The starting design is an antibody Fv, a heavy-chain (HC) and a light-chain (LC) variable domain, set against a bacterial DUF11 domain-containing protein. Every structure and binding effect here is a prediction from computer-built interfaces, not a measurement.

Target sequence: MASGKLGTADLVATTLTTIYTVPALKVASYSISVCNRTNASIALRLAESVDATPGLSEYIEYDMSIPANGVLERTGRVLDAGKLIVAYASATGISININGYEE

Starting design: VH: DVQLQESGPSLVKPSQTLSLTCSVTGDSIINGFWSWIRKFPGNRLEYMGYVDNFGETEYNPSLKSRISITRDTSKNQYYLDLNSVTTEDTATYYCANIYFEYWGQGTLVTVSA VL: DIVLTQSPATLSVTPGNSVSLSCRASQSIDRSLHWYQQKSHESPRLLIKYASELESGIPSRFRGRGRGTRFRLSINSVETEDFGMYFCQQNYSWLKTFGGGTKLEIK

Here is the predicted structure of the unmutated complex.
């Protein structure tokens, strides 16, 4: 049973990136923390999906501006076994961290 | 589908401000980042900058003292103003989204006396 | 700025032959390199995204490869519709930059 840091990524521009996959037989309760380390805004797509290529209905952020040196927090998220957190950014410089626990 | 179209004058005199409009149809400009690009004679392309979905901008440092990108969300348009132009600003100007998935047709602007 | 250097500047080819175009980045951009075709009086058309991913609707004779600082676009068995300008473009940083272009022309 993992608790604390569940996933982390430094996004590469325009690359669908799986940050975290909920392990088999687990349910994850988590928060998503996003940090833009650059001094220019970056567009972010963020999905909770069934596979690594999210459908449109699976996005919870779609080309949302993360301001220069800005942050985004999503809390109170729950996902079942095998589901993924996937991200996509318009440029390099976005850090994503997933924190929570698996039960 | 998203469509973009540039409009504005085709001739501008040196030292004046070059002003162009990009009209966007098929999506609201508050849903994305919108760019200006230009192509010089001789086929060199230069990214000029963008306006984001909150109206904040970033500009190519080579143009920063002369460029302004603005928008009017009620008209679903965004704009380019380039101050103090010279003949070296003669180019075909394009609008495009941040991912370069959608481009306007381009508009040639000539800067001459 | 991330400088992209394309070579050659001009490439003359007889249809049916194969060609390869080069793009070099001044720093590592991982796979954040894209290839565009532009014909006269048209907007640029995306061919290859993310160094090697063929865009939907683009013929399989186009192929991209590379990572880091060195990238290539190959066209197997060039067809008459392929003549025009080819640009590499990077989006690794927010400040997008383009290569100087390669003109593909009929021999």

Numbering runs sequentially along each chain. Binder residues carry HC or LC; all others belong to the target.

HC Phe33 lies across Ser41, Ile42, Ala43 and Ser65. Nearby, HC Tyr50, HC Asp52 and HC Asn53 form a hydrogen-bond network with Ser41, Asp63 and Ser65, while HC Phe54 rests on Met64 and Ser65. From CDR-H3, HC Ile98 meets Ser90, and HC Tyr99 sits among Thr14, Arg45, Asp63, Tyr88 and Ser90. The light chain covers target loops at Val12 to Thr15, Ala40 and Thr92. Each variant is compared with the parent sequence, meaning the best design so far.

Is predicted binding lower or higher after LC p.Tyr92Glu + LC p.Lys96Arg? Lower. LC Glu92 keeps the tyrosine's backbone pairing and packing with Thr92. LC Arg96 hydrogen-bonds to the backbone of Ser90, which the lysine only grazes. These contacts do not explain the decline. Replacing a ring with a charge may be costly, but the mutations are not tested separately.

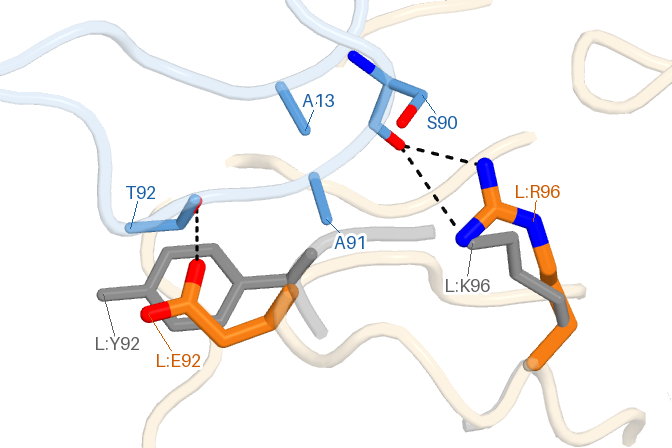
LC p.Tyr92Glu + LC p.Lys96Arg near Ala13, Ser90, Ala91 and Thr92, with old side chains gray, new ones orange and target residues blue. Throughout, dashed lines are the polar contacts of just the one model drawn; the text counts only contacts that most of the models share.

If HC p.Ile98Pro were built, would it be expected to outbind the parent sequence? Probably not; it falls far short. HC Ile98 packs against Ser90, whereas the proline variant has no reliable placement on the target. Proline restricts the backbone and lacks an amide hydrogen, so it may distort CDR-H3 right beside HC Tyr99.

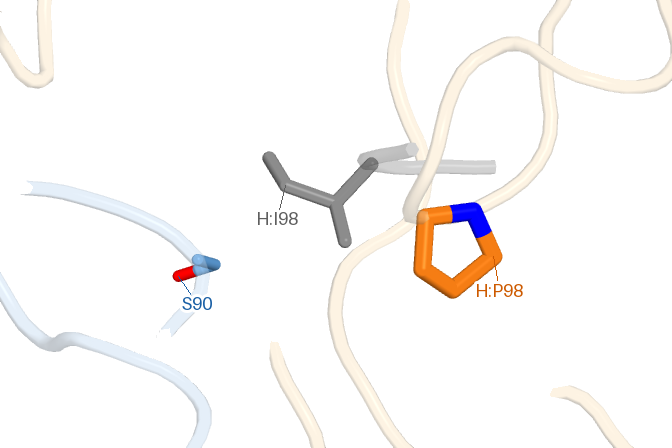
HC p.Ile98Pro beside Ser90, laid onto the parent's pose.

How would you characterise the predicted outcome of HC p.Tyr50Phe + HC p.Asp52Leu? Severely impaired binding. In the parent, HC Tyr50 hydrogen-bonds to Ser41, including its backbone, and HC Asp52 bonds to Ser41 and Ser65. Neither replacement side chain can do this, and no convincing complex emerges. The serines probably need polar partners, though each mutation's share is unknown.

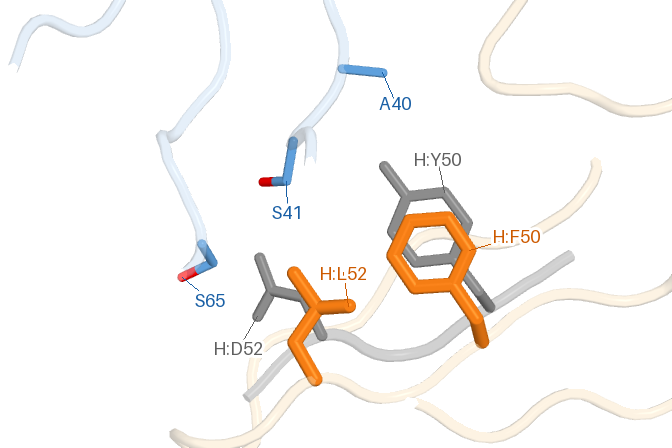
HC p.Tyr50Phe + HC p.Asp52Leu with Ala40, Ser41 and Ser65.

Does HC p.Phe33Ser + LC p.Ser32Gly improve or worsen modelled binding? It worsens it greatly, leaving the binder's position uncertain. Serine cannot cover the patch from Ser41 to Ala43 and Ser65 as HC Phe33 does. LC Ser32 merely brushes Val12 and Ala13, so the missing ring is the likelier cause, although glycine could also loosen CDR-L1.

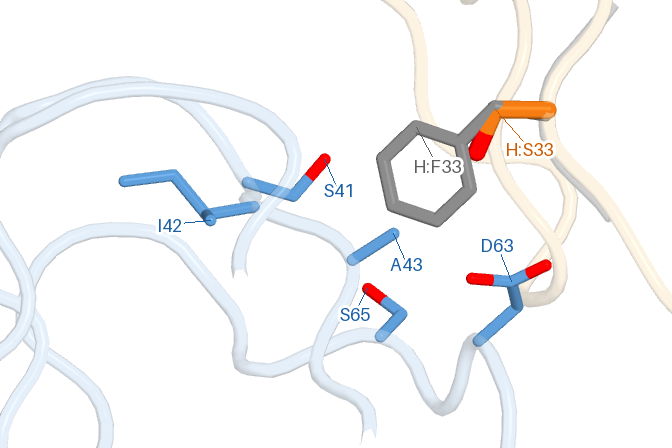
HC p.Phe33Ser with Ser41, Ile42, Ala43, Asp63 and Ser65, laid onto the parent's pose.

Is predicted binding lower or higher after HC p.Tyr99His? Neither; it is essentially the same. HC His99 retains the tyrosine's hydrogen bond to Asp63 and its packing on Tyr88 and Ser90, but gives up Thr14 and Arg45. Elsewhere, HC Glu101 gains a salt bridge with Arg45, and HC Asn53 loses its bond to the Asp63 backbone. A smaller polar ring seems adequate, perhaps helped by that salt bridge. The parent stays.

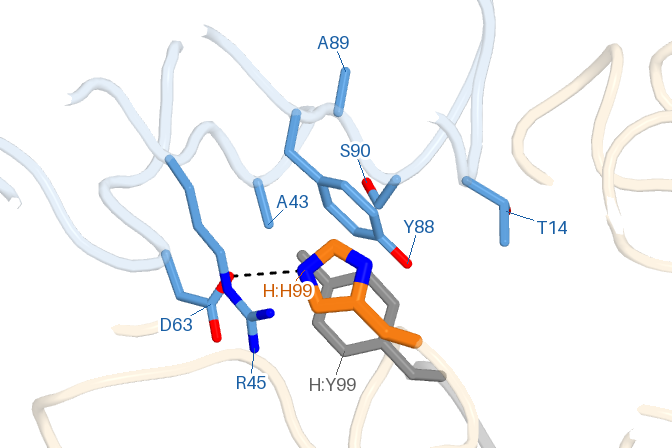
HC p.Tyr99His among Thr14, Arg45, Asp63, Tyr88 and Ser90.

Would a variant carrying HC p.Tyr99Lys + LC p.Ser93Tyr be expected to beat the parent sequence? Probably not; it trails by a wide margin and finds no dependable binding position. Lysine could in principle pair with Asp63, but it lacks the flat face of HC Tyr99 and brings positive charge near Arg45. LC Ser93 hardly reaches Ala91, and a tyrosine there might crowd that loop. Either mutation could be responsible.

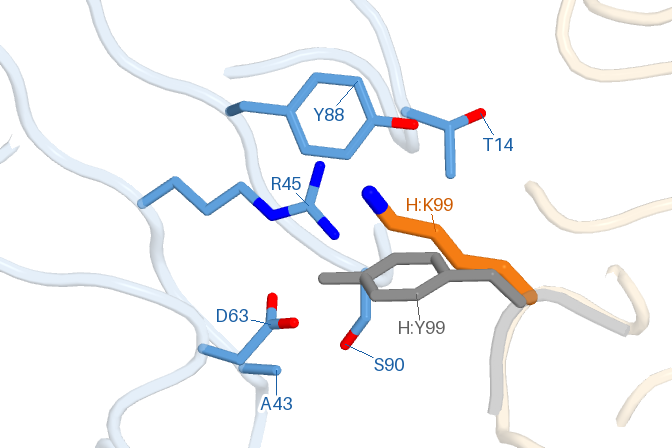
HC p.Tyr99Lys among Thr14, Arg45, Asp63, Tyr88 and Ser90, laid onto the parent's pose.

What is the computed outcome of HC p.Asn53Ser + LC p.Ser93Asp? Binding is about unchanged, so the parent is kept. HC Ser53 preserves the asparagine's hydrogen bond to the Ser65 backbone, while dropping the Asp63 bond and the packing on Ser65. LC Asp93, like the serine before it, only skims Ala91. A small hydroxyl side chain appears sufficient along this strand.

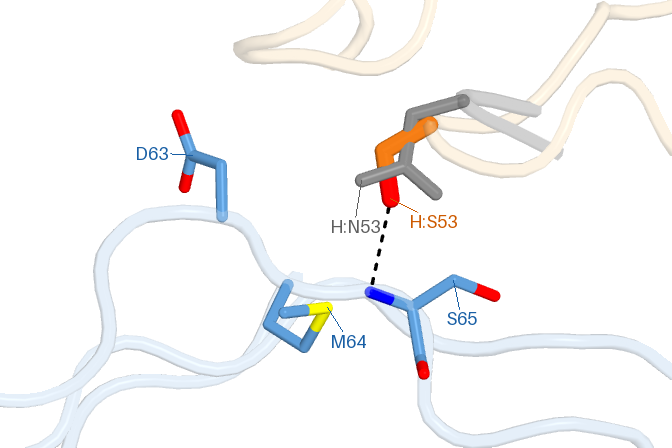
HC p.Asn53Ser beside Asp63, Met64 and Ser65.

Does HC p.Phe33Leu improve or worsen predicted binding? It worsens it sharply, and the model cannot settle on a complex. Leucine is still hydrophobic, but it is shorter and branched. The patch formed by Ser41, Ile42, Ala43 and Ser65 seems to need the flat shape of HC Phe33, beyond hydrophobicity alone.

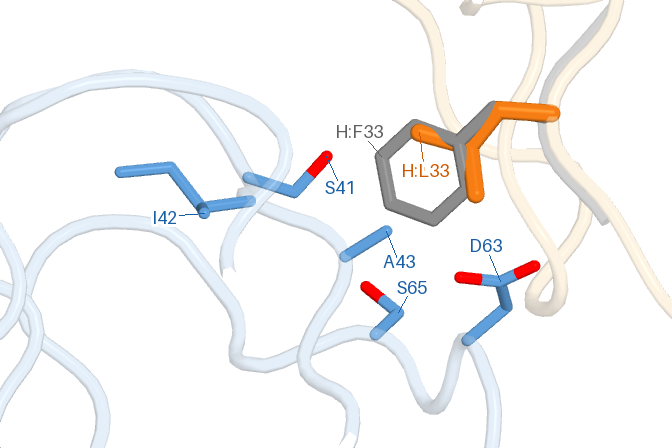
HC p.Phe33Leu with Ser41, Ile42, Ala43, Asp63 and Ser65, laid onto the parent's pose.

Is modelled binding lower or higher after HC p.Phe33Tyr + LC p.Ser32Val? Much lower, with no trustworthy arrangement of the partners. HC Tyr33 keeps the ring, but its hydroxyl may not fit where phenylalanine lies against Ala43 and Ser65. LC Val32 adds bulk where serine lightly touches Val12 and Ala13. The causes cannot be separated, though every replacement of HC Phe33 so far fares badly.

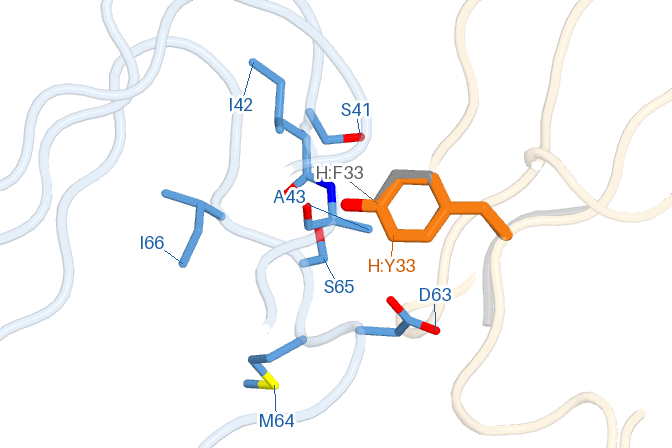
HC p.Phe33Tyr near Ser41 to Ala43 and Asp63 to Ile66, laid onto the parent's pose.

Assuming HC p.Phe54Tyr were made, would it be expected to bind better than the parent sequence? Probably not; it falls short. HC Phe54 packs against Met64 and Ser65, whereas HC Tyr54 keeps only Ser65. The added hydroxyl gains no hydrogen bond to the target, so it may bring bulk and a cost in shedding water without any return.

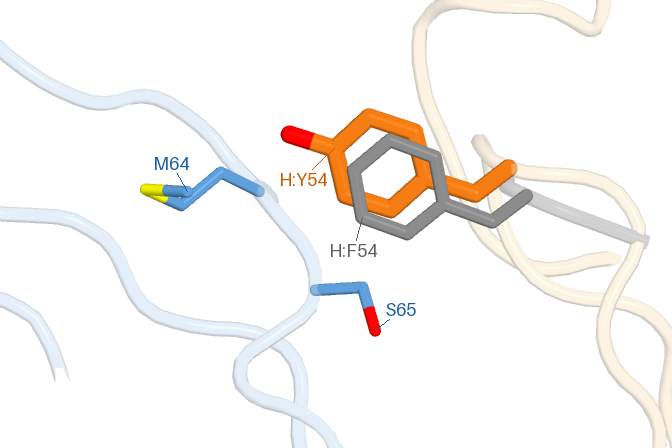
HC p.Phe54Tyr beside Met64 and Ser65.

How is the predicted outcome of HC p.Asp52Ser best described? As roughly unchanged binding, and the mutation is not kept. HC Ser52 scarcely contacts Ser65 and loses the aspartate's hydrogen bonds to Ser41 and Ser65. HC Glu56 takes over bonding to those serines, while HC Tyr50 trades a Ser41 hydrogen bond for packing. The serines apparently accept a carboxylate from either position.

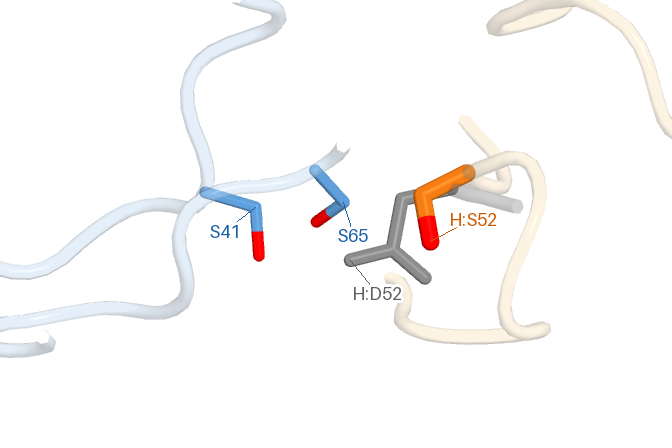
HC p.Asp52Ser with Ser41 and Ser65.

Does HC p.Asn53Thr + HC p.Glu56Asp improve or worsen computed binding? It improves it, and this variant becomes the parent sequence. HC Thr53 keeps the hydrogen bond to the Asp63 backbone but loses the asparagine's contacts with Ser65. HC position 56 has no steady target contact before or after. The contacts leave the gain unexplained; a better-settled CDR-H2 is one possibility, and neither mutation can be credited alone.

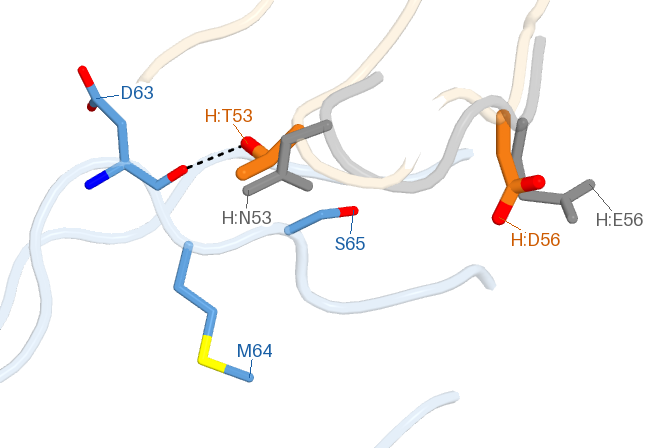
HC p.Asn53Thr + HC p.Glu56Asp near Asp63, Met64 and Ser65.

Is predicted binding lower or higher after HC p.Phe54Ala + LC p.Lys96Arg? Higher, and both mutations are carried forward. In this parent HC Phe54 packs only against Ser65, which HC Ala54 just grazes, so little contact is surrendered. LC Arg96 turns lysine's faint contact with Ser90 into a hydrogen bond to its backbone, a good match for arginine's long reach. That bond may help, but it also appears in the weaker variant with LC Glu92, so it guarantees nothing.

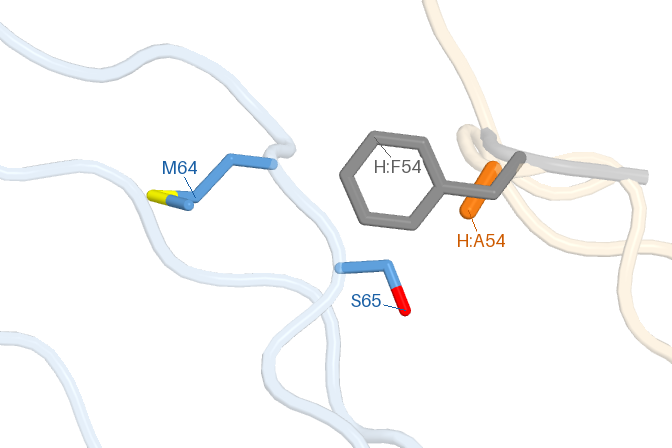
HC p.Phe54Ala beside Met64 and Ser65.

Would LC p.Tyr92Glu + LC p.Ser93Asp be expected to outperform the parent sequence? Probably not; it lags far behind. LC Glu92 still packs on and hydrogen-bonds to Thr92, but the tyrosine's backbone-to-backbone pairing is gone. LC Asp93 loses serine's slight contact with Ala91. New bonds from HC Thr53 to the Ser65 backbone and LC Asn91 to the Ser90 backbone do not compensate. Adjacent negative charges may unsettle CDR-L3. Suspicion falls mainly on LC Glu92, present in both weaker variants at this position, since LC Asp93 is tolerated in an earlier pairing.

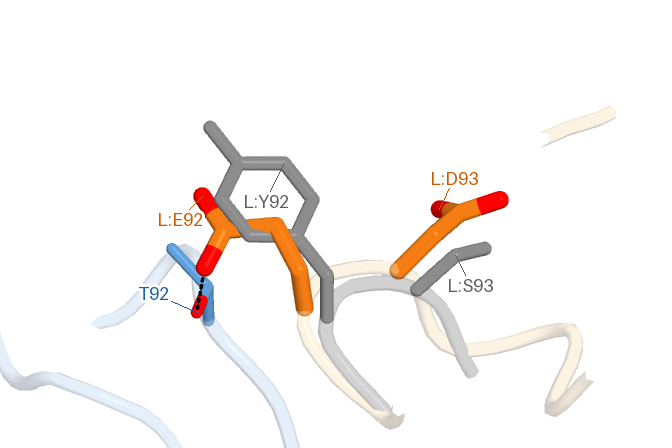
LC p.Tyr92Glu + LC p.Ser93Asp beside Thr92.

What does HC p.Tyr99Ile do to predicted binding? It impairs it heavily. HC Ile99 still packs against Thr14, Tyr88 and Ser90, but loses Arg45 and Asp63, including the hydrogen bond. HC Thr53 also shifts its backbone bond from Asp63 to Ser65. Since histidine keeps the Asp63 bond and holds level, this site seems to favor a ring that can donate a hydrogen bond.

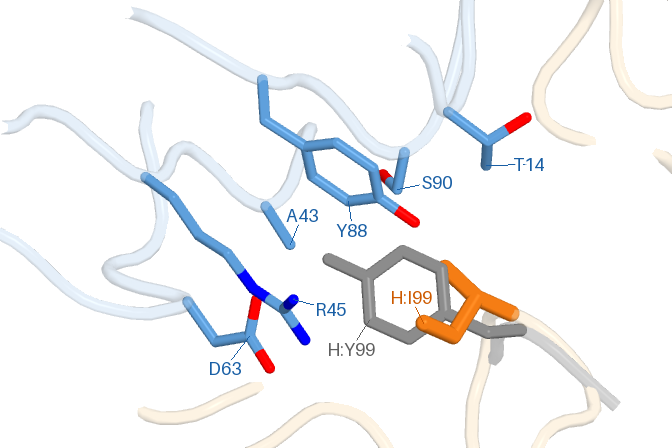
HC p.Tyr99Ile among Thr14, Arg45, Asp63, Tyr88 and Ser90.

Does LC p.Tyr50Arg improve or worsen modelled binding? It improves it, and the mutation joins the parent sequence. In the preceding design, LC Tyr50 of CDR-L2 simply packs against Val12. LC Arg50 instead packs against Thr15 and hydrogen-bonds to it. A long, flexible donor plausibly suits this threonine-rich loop better than a rigid ring does.

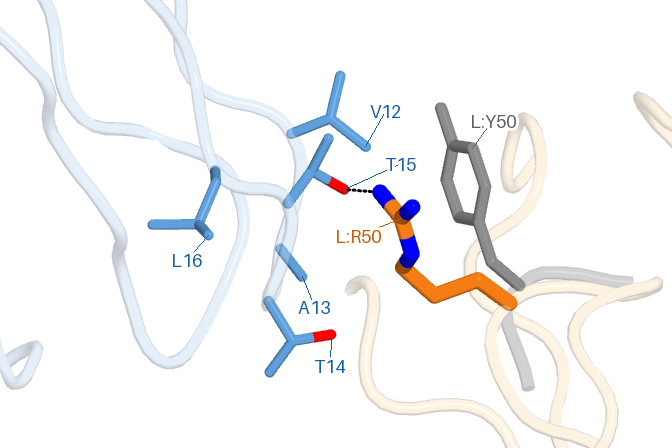
LC p.Tyr50Arg along the target stretch from Val12 to Leu16.

Is predicted binding lower or higher after HC p.Tyr99Arg + LC p.Trp94Ala? Far lower, and no credible docked structure results. Arginine replaces the HC Tyr99 ring that spans Thr14, Tyr88 and Ser90 and, like lysine, may be repelled by Arg45. Alanine removes the large surface that LC Trp94 lays on Ala40. With both aromatic contacts changed together, the loss cannot be assigned to either.

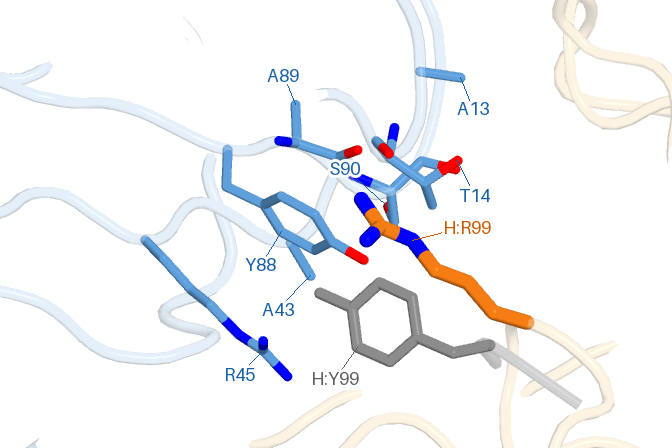
HC p.Tyr99Arg among Thr14, Arg45, Tyr88 and Ser90, laid onto the parent's pose.

The best design overall carries HC p.Asn53Thr + HC p.Phe54Ala + HC p.Glu56Asp + LC p.Tyr50Arg + LC p.Lys96Arg. It is predicted to bind far better than the start, and its interface is modelled with confidence.

Final design: VH: DVQLQESGPSLVKPSQTLSLTCSVTGDSIINGFWSWIRKFPGNRLEYMGYVDTAGDTEYNPSLKSRISITRDTSKNQYYLDLNSVTTEDTATYYCANIYFEYWGQGTLVTVSA VL: DIVLTQSPATLSVTPGNSVSLSCRASQSIDRSLHWYQQKSHESPRLLIKRASELESGIPSRFRGRGRGTRFRLSINSVETEDFGMYFCQQNYSWLRTFGGGTKLEIK

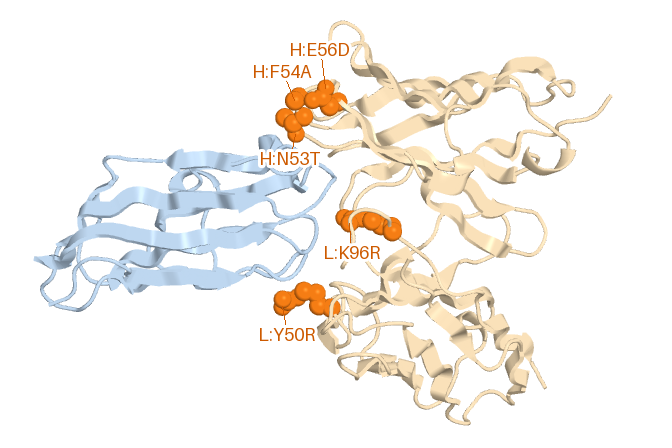
The whole final complex, with the target pale blue, the binder pale orange and side chains that differ from the start as orange spheres.

For this target, the predictions favor a conserved aromatic core surrounded by well-placed hydrogen bonds. The core is HC Phe33 across Ser41, Ile42, Ala43 and Ser65, together with a ring at HC 99, tyrosine or histidine, that bonds to Asp63 and packs on Tyr88 and Ser90. HC Ile98 is best retained beside it. Ser41 and Ser65 appear to want polar partners, supplied by HC Tyr50 and a carboxylate such as HC Asp52. A small polar residue at HC 53 can reach the Asp63 or Ser65 backbone, and HC 54 needs no ring.

On the light chain, the predictions favor LC Arg50 at Thr15. The best design also has LC Arg96 at the Ser90 backbone, LC Asn91 at Thr14, LC Tyr92 at Thr92 and LC Trp94 on Ala40. They argue against leucine at HC 33, tyrosine at HC 54, proline at HC 98 and isoleucine at HC 99. On the evidence of paired mutations only, they also discourage serine or tyrosine at HC 33, nonpolar residues at both HC 50 and HC 52, lysine or arginine at HC 99, and glutamate at LC 92.